# A nanobody interface on a Bacteroidia plasmid stabilization protein

The site on this plasmid stabilization protein from Bacteroidia posed a mixed chemical problem. Its helices displayed acidic side chains among aromatic and aliphatic ones, while an adjoining strand offered backbone hydrogen bonds beside an arginine. A binder had to cover nonpolar surface without stranding nearby charges away from water. All structures and binding effects described here were computed rather than measured.

Target sequence: MSYPVRYSTRAYTEYEEILEYVFENFGANVAAKIDRYFEEMIDHIAVNPYLYPYSNKKKNLRRCVISSQTTLYYRFNGEYVELASFRGNRMNPETLSL

Starting nanobody (VHH): QVQLVESGGGLVQAGGSLRLSCAASGSIFSIGRIGWYRQAPGKQRELVAAIIMGRLLDYADSVKGRFTISRDNAKNTVYLQMNSLKPGDTAVYYCNLKGMEGDYLLTYWGQGTQVTVSS

This is the structural model for those sequences.
């Protein structure tokens, strides 16, 4: 069983910015492969939203290092997965305003 | 609210062609990912083709060169042109897209259309 997934507008904007960067620097084939890989990882979260630990329990925020360069922040409310942000791995997570 | 209606499936001889359509209601002008997936009996659902960010194309290796994904923004419709069909292409084909609802981008699935390729 798999839960519905939705992107906040922030998360989707950040996702597209990542793919645009990959496209401009590494080409269309690499960007398409990154997209396929991210979609597969998001499907894993949809099947088991509890798989990754909290980064901020009070805000119900969980953290998945989705690739070597990117971390995905998401919430699960028992009904659906909300993708909250995609961030570069070198950014300080304490400066994340979610 | 986005609804997806698939059409164009059917029975076809090997080597033939079909054109699948996926008509989307509402305002979903390709701001996200649009794709076709397929599932044969007893197998996992697999990606067939996708348009990413309105311009990047991804095809499964098994269909590359034979299938073409496209869209018509004026009609809110996504197409899959399937040429040189093989019995192994027999499956239920689903369209999938992301569309805005309120402050969120949601993922929508169609109900599927059967494609059967006879030898």
């Amino acid at each position: 069983m798999s839960y519905p997934v939705r992107y906040s507008t922030r998360a989707y904007t950040e996702y597209e910015e990542i793919l645009e960067y990959v496209f401009e620097n590494f080409g269309a084939n690499v960007a398409a492969k990154i997209d396929r890989y991210f979609e597969e990882m998001i499907d894993h979260i949809a099947v088991n939203p509890y798989l990754y630990p909290y980064s901020n329990k009070k805000k119900n925020l969980r953290r998945c290092v989705i690739s070597s360069q990117t971390t995905l922040y998401y919430r699960f409310n028992g009904e659906y997965v909300e993708l909250a942000s995609f961030r570069g791995n070198r950014m300080n997570p304490e400066t994340l305003s979610l | 609210q986005v609804q997806l209606v698939e059409s164009g499936g059917g029975l076809v001889q090997a080597g033939g062609s079909l054109r699948l359509s996926c008509a989307a209601s509402g305002s979903i002008f390709s701001i996200g990912r649009i794709g076709w997936y397929r599932q044969a009996p007893g197998k996992q659902r697999e990606l067939v083709a996708a348009i990413i960010m309105g311009r990047l194309l991804d095809y499964a290796d098994s269909v590359k060169g034979r299938f073409t994904i496209s869209r018509d923004n004026a009609k809110n419709t996504v197409y899959l042109q399937m040429n040189s069909l093989k019995p192994g292409d027999t499956a239920v084909y689903y369209c999938n897209l992301k569309g805005m609802e309120g402050d969120y981008l949601l993922t929508y699935w169609g109900q599927g259309t059967q494609v059967t390729v006879s030898s």

Residues were numbered sequentially along each chain, not by an antibody scheme. Each round mutated the incumbent, the best nanobody so far, and was judged against it. Only mutations that strengthened the modelled interaction were carried forward.

## CDR3 at the target's strand

In round 1, Leu105Gln made the modelled interaction far weaker. The leucine had paired its backbone with target Tyr7 and rested against target Tyr7 and Tyr12, whereas the variant could not be placed reliably. A polar amide probably suited this aromatic surface poorly.

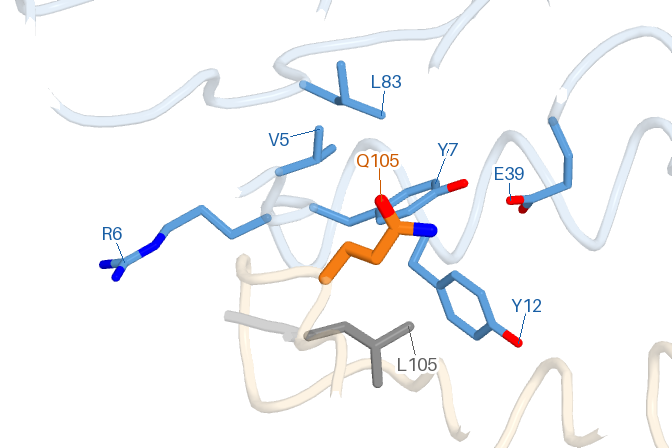
Leu105Gln laid onto the earlier pose near target Tyr7 and Tyr12, with the old side chain gray, the new one orange and target residues blue. In every panel, a dashed line is a polar contact in that particular model; only those that persist from model to model count as bonds in the text.

In round 2, Leu105Val made the modelled interaction stronger, and the variant became the incumbent. Valine kept the backbone bond to target Tyr7 but packed only against target Tyr12. Binder Met53, Lys98 and Met100 gained contacts with target Glu20, Tyr12 and Thr9, respectively. A β-branched side chain may have favored the extended backbone needed for strand pairing.

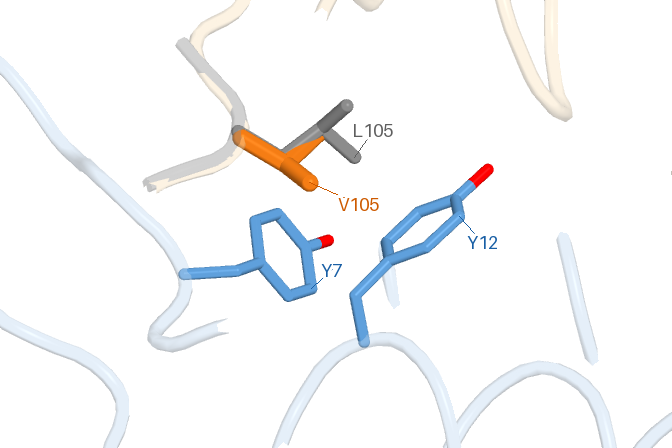
Leu105Val beside target Tyr7 and Tyr12.

Val105Ile, in round 3, left the predicted interaction about the same. Isoleucine preserved valine's contacts and reached target Thr9, which binder Met100 released. This fitted a preference for nonpolar, β-branched residues, and valine stayed.

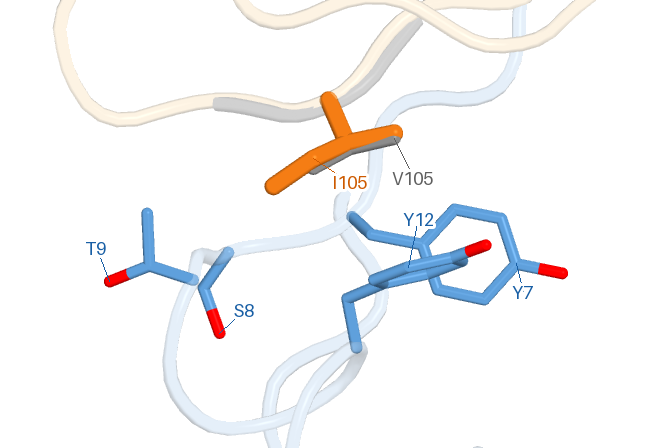
Val105Ile with target Tyr7, Ser8, Thr9 and Tyr12.

## CDR2 against the helices

Round 4 introduced Met53His, and the modelled interaction weakened. Methionine had lain against target Leu19 and Glu20; histidine instead hydrogen-bonded to target Glu16 and Glu20. Bonds to carboxylates that water already solvates well may not have repaid the lost nonpolar contact.

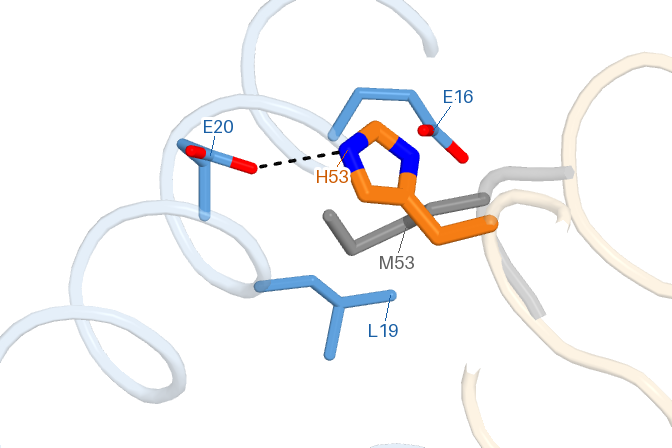
Met53His with target Glu16, Leu19 and Glu20.

With Ile52Thr in round 5, the predicted interaction became much weaker. Packing against target Ala32 and Asp35 gave way to a hydrogen bond with target Glu16. The nanobody shifted, separating its Leu56 from target Phe23 and its Asp58 from target Arg36. New contacts, including a salt bridge from binder Arg55 to target Glu24, apparently did not compensate.

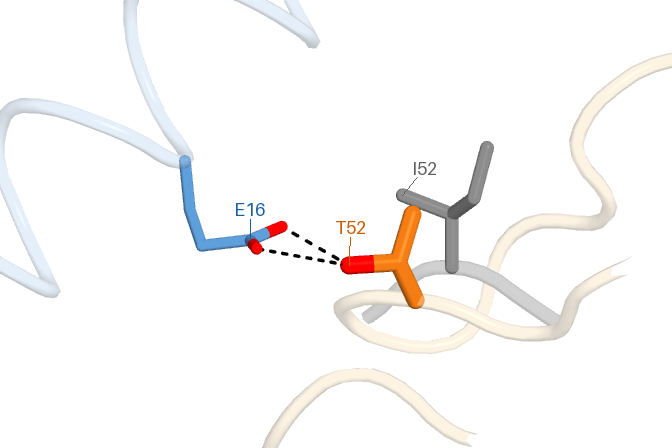
Ile52Thr near target Glu16, with the old binder laid onto the new pose.

Round 6 combined Ile52Met with Asp103Gln and weakened the modelled interaction. Methionine settled on target Glu16 and Leu19, away from isoleucine's partners, while position 103 in CDR3 lost its backbone bond to target Thr9. The pose again moved, breaking the same links to target Phe23 and Arg36. Neither mutation could be blamed alone.

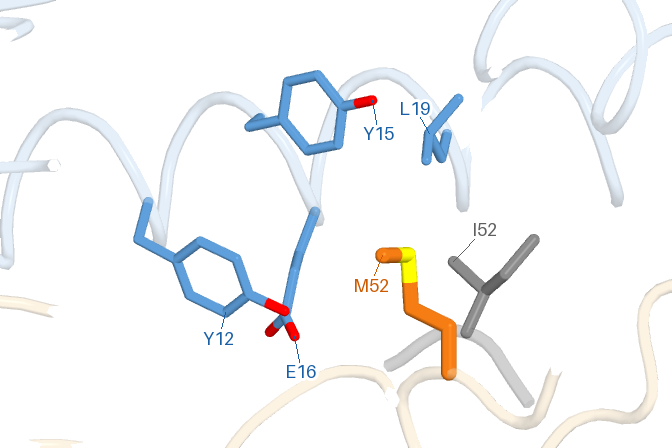
Ile52Met near target Glu16 and Leu19, with the old binder laid onto the new pose.

## Contacts across the three loops

Asp58Ala and Tyr104Gly, paired in round 7, greatly weakened the predicted interaction. The aspartate had touched target Ala32 and formed a salt bridge with target Arg36, and the tyrosine had covered target Arg6, Ser8 and Glu82. No dependable pose emerged, perhaps because two separate patches lost support at once.

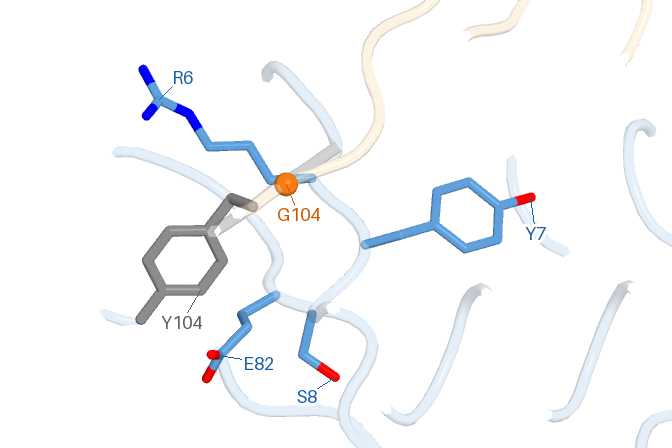
Tyr104Gly with target Arg6, Tyr7, Ser8 and Glu82.

Round 8 brought Ile31Met and Gly32Thr into CDR1, with little change in the modelled interaction. Position 31 gave up its packing against target Tyr12, while threonine hydrogen-bonded to that tyrosine, which glycine had only grazed. Loss and gain may have cancelled.

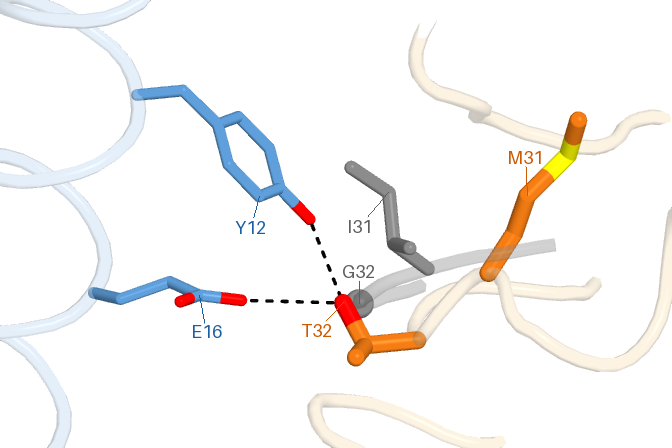
Gly32Thr and Ile31Met with target Tyr12 and Glu16.

In round 9, Leu56Arg with Asp58Glu left the computed interaction far weaker. The original residues had engaged target Phe23, Ala32 and Arg36. The variant's placement was too uncertain for contacts to explain the result, although the negative charge at position 58 was conserved.

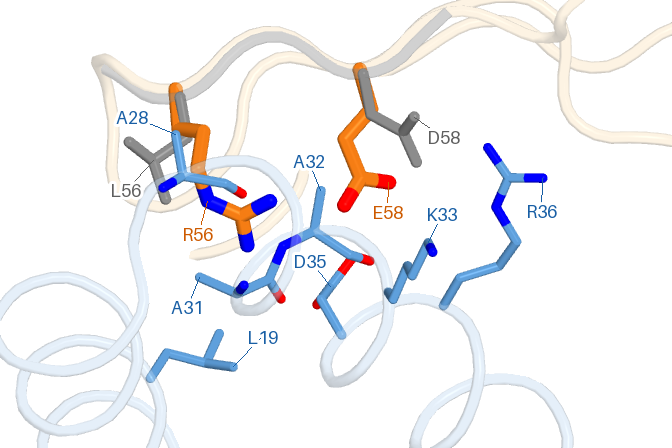
Leu56Arg and Asp58Glu laid onto the earlier pose near target Ala28, Ala32 and Arg36.

Lys98Gly and Tyr104Trp followed in round 10, and the modelled interaction weakened sharply. Glycine lost the lysine's salt bridge to target Glu39 and its packing against target Tyr7 and Tyr12. Tryptophan kept the tyrosine's partners and added target Tyr7. The missing lysine was thus the likelier cause, though it was not tested separately.

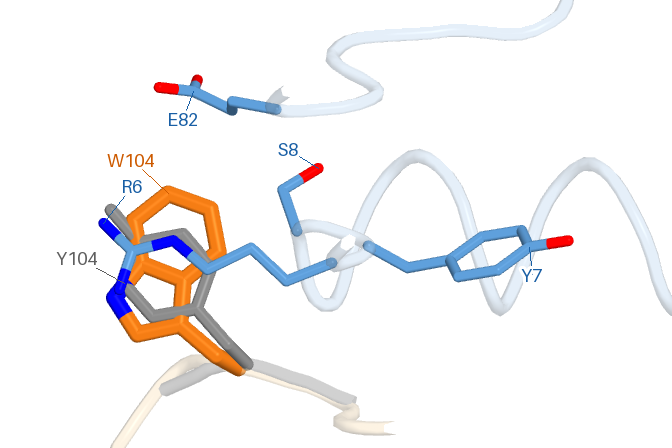
Tyr104Trp with target Arg6, Tyr7, Ser8 and Glu82.

Arg55Leu made no appreciable difference to the predicted interaction in round 11. Arginine had formed a salt bridge with target Glu20 and leaned on target Phe23, whereas leucine found no lasting partner. Those contacts appeared dispensable, as solvent-exposed ion pairs often are.

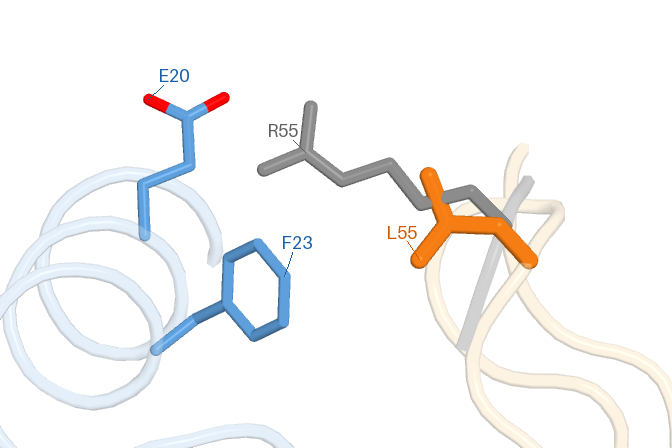
Arg55Leu with target Glu20 and Phe23.

Round 12 joined Arg33Gln to Asp58Asn and gave a weaker modelled interaction. The neutral amides gave up salt bridges to target Asp35 and Arg36, respectively. Glutamine only brushed the surface, while asparagine stayed against target Ala32 and bonded to its backbone. Lost charge pairing was a plausible cause, but the two contributions were not separated.

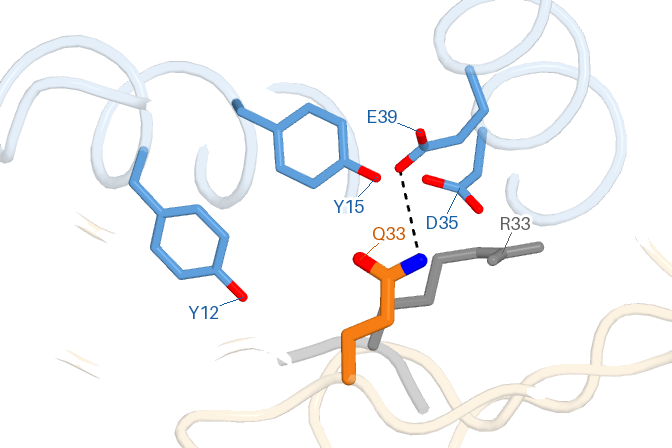
Arg33Gln with target Tyr12, Tyr15, Asp35 and Glu39.

After Val105Arg in round 13, the predicted interaction was far weaker. Arginine formed salt bridges with target Glu39 and Asp43, but its backbone paired with target Val5 instead of Tyr7. In the shifted pose, binder Lys98 left both target tyrosines, and binder Arg33 approached the like-charged target Arg36. The new ion pairs seemingly came at the cost of the original strand alignment.

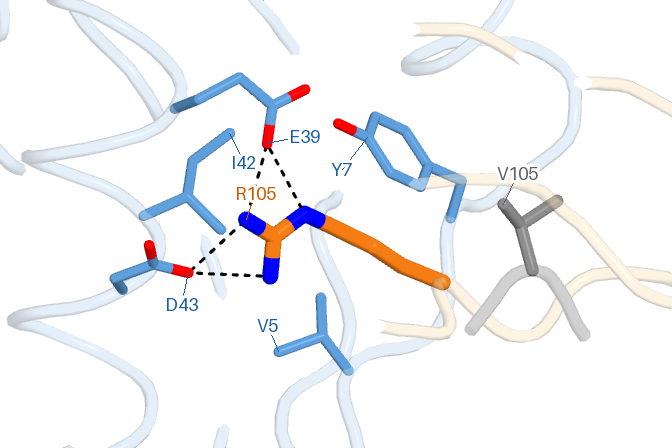
Val105Arg near target Val5, Tyr7, Glu39 and Asp43, with the old binder laid onto the new pose.

In round 14, Asp58Ile and Leu106Ser together weakened the modelled interaction. Isoleucine still touched target Ala32 but could not pair with target Arg36, and serine scarcely reached target Arg6, where leucine had packed. Binder Asp103 also lost its backbone bond to target Thr9. Either mutation could have contributed.

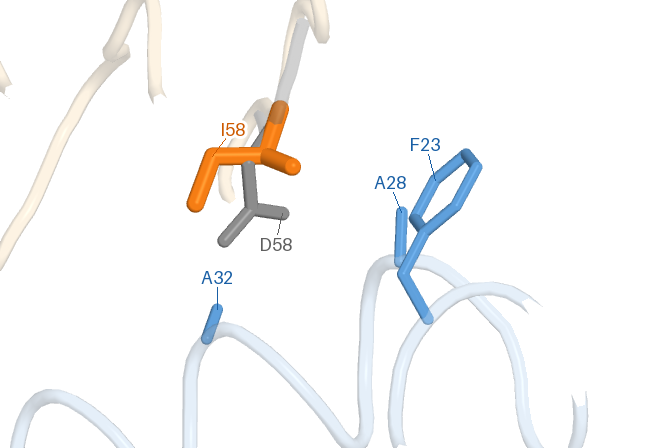
Asp58Ile near target Phe23, Ala28 and Ala32, with the old binder laid onto the new pose.

Leu56Arg alone, in round 15, made the computed interaction much weaker. Arginine retained contact with target Phe23 and added salt bridges to target Glu20 and Glu24, while binder Arg55 left that phenylalanine. These contacts did not explain so large a loss; the cost of holding a charge against a nonpolar patch was one possibility.

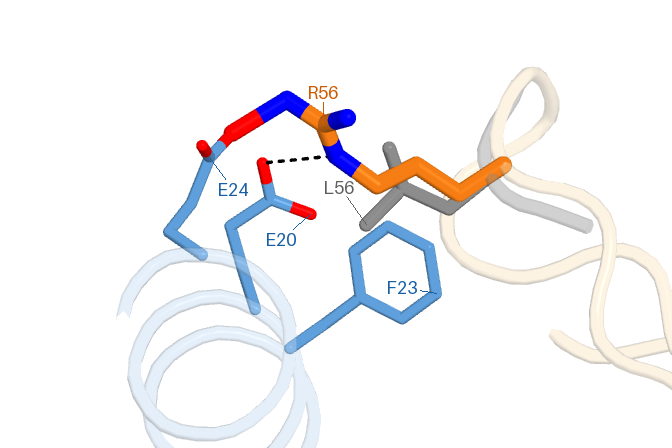
Leu56Arg near target Glu20, Phe23 and Glu24, with the old binder laid onto the new pose.

Round 16 paired Ile31Leu with Leu56Tyr, and the modelled interaction held roughly steady. Leucine maintained the packing against target Tyr12. Tyrosine stayed on target Phe23 and hydrogen-bonded to target Glu20, although binder Arg55 again left the ring. Position 56 seemed to tolerate bulk better than positive charge.

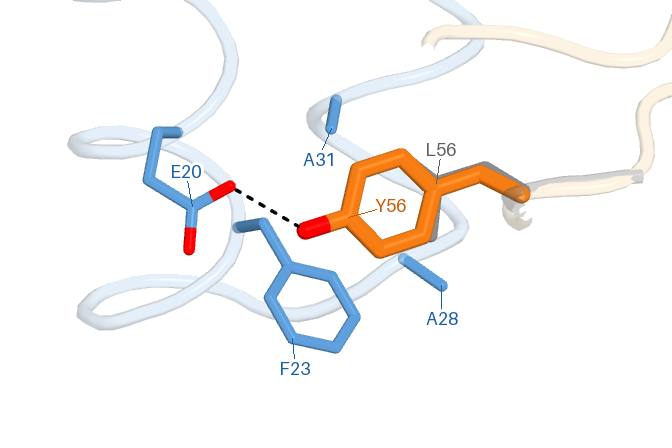
Leu56Tyr with target Glu20, Phe23, Ala28 and Ala31.

## The CDR1 and CDR3 face

Gly32Phe and Lys98Ser, in round 17, produced a far weaker predicted interaction. Glycine had sat lightly against target Tyr12 and Glu16, and lysine had engaged target Tyr7, Tyr12 and Glu39. No trustworthy pose was obtained, so crowding by the new ring and loss of the lysine both remained possible causes.

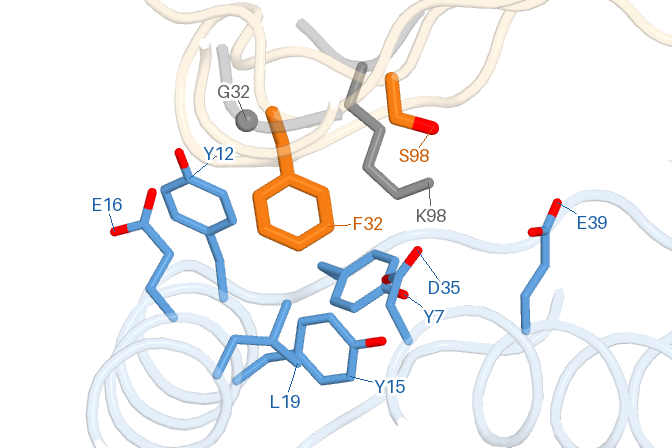
Gly32Phe and Lys98Ser with target Tyr7, Tyr12, Glu16 and Glu39.

In round 18, Arg33Asn left the modelled interaction essentially unchanged. A salt bridge to target Asp35 and packing against target Glu39 were exchanged for hydrogen bonds to target Tyr12 and Tyr15. One set of polar contacts apparently substituted for the other, and the incumbent kept arginine.

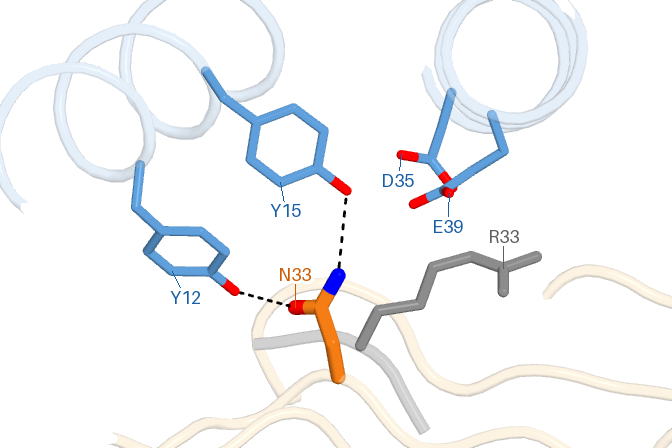
Arg33Asn with target Tyr12, Tyr15, Asp35 and Glu39.

Round 19 combined Ser30Arg with Leu106Asp; the modelled interaction grew stronger, and both were retained. Aspartate kept leucine's packing against target Arg6 and added a salt bridge to it. Arginine skimmed target Thr9, Thr13 and Glu16, where serine had made no persistent contact. The new ion pair was the more evident explanation, but neither mutation was tested alone.

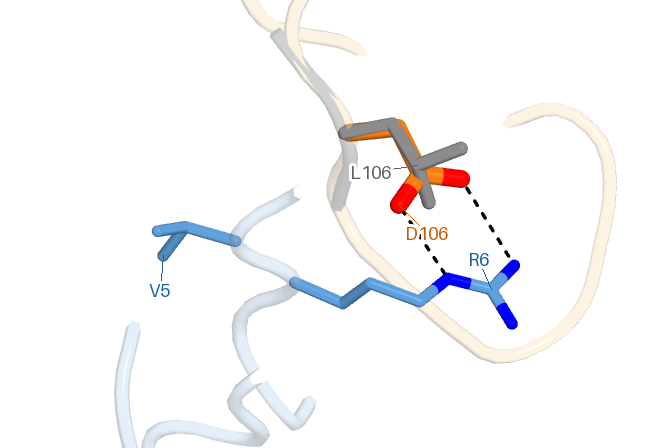
Leu106Asp with target Val5 and Arg6.

## The whole interface

The best design carried Ser30Arg, Leu105Val and Leu106Asp. Its modelled interaction was far stronger than that of the starting nanobody, and its interface was predicted with confidence.

Final nanobody: QVQLVESGGGLVQAGGSLRLSCAASGSIFRIGRIGWYRQAPGKQRELVAAIIMGRLLDYADSVKGRFTISRDNAKNTVYLQMNSLKPGDTAVYYCNLKGMEGDYVDTYWGQGTQVTVSS

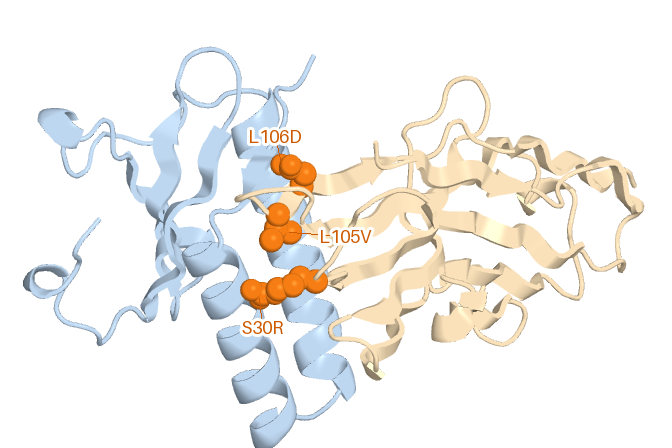
The final complex, with the target pale blue, the binder pale orange and side chains that differ from the start as orange spheres.

Along the strand, the predictions favored a nonpolar, β-branched residue at binder position 105, paired with the backbone of target Tyr7 and resting on target Tyr12. Evidence from double mutations also pointed to Lys98 facing target Glu39, an aromatic residue at 104, and an acid at 106 beside target Arg6, tested together with Arg30.

On the helices, the predictions favored binder Ile52 and Met53, with leucine or tyrosine at 56 against target Phe23. Binder Asp58 opposite target Arg36 appeared worth keeping, although it was only replaced alongside other mutations. Binder positions 31, 33 and 55 were more forgiving.

The predictions disfavored glutamine or arginine at binder position 105, threonine at 52, histidine at 53 and arginine at 56. Added hydrogen bonds and salt bridges did not strengthen the modelled interaction when they came at the expense of these nonpolar side chains.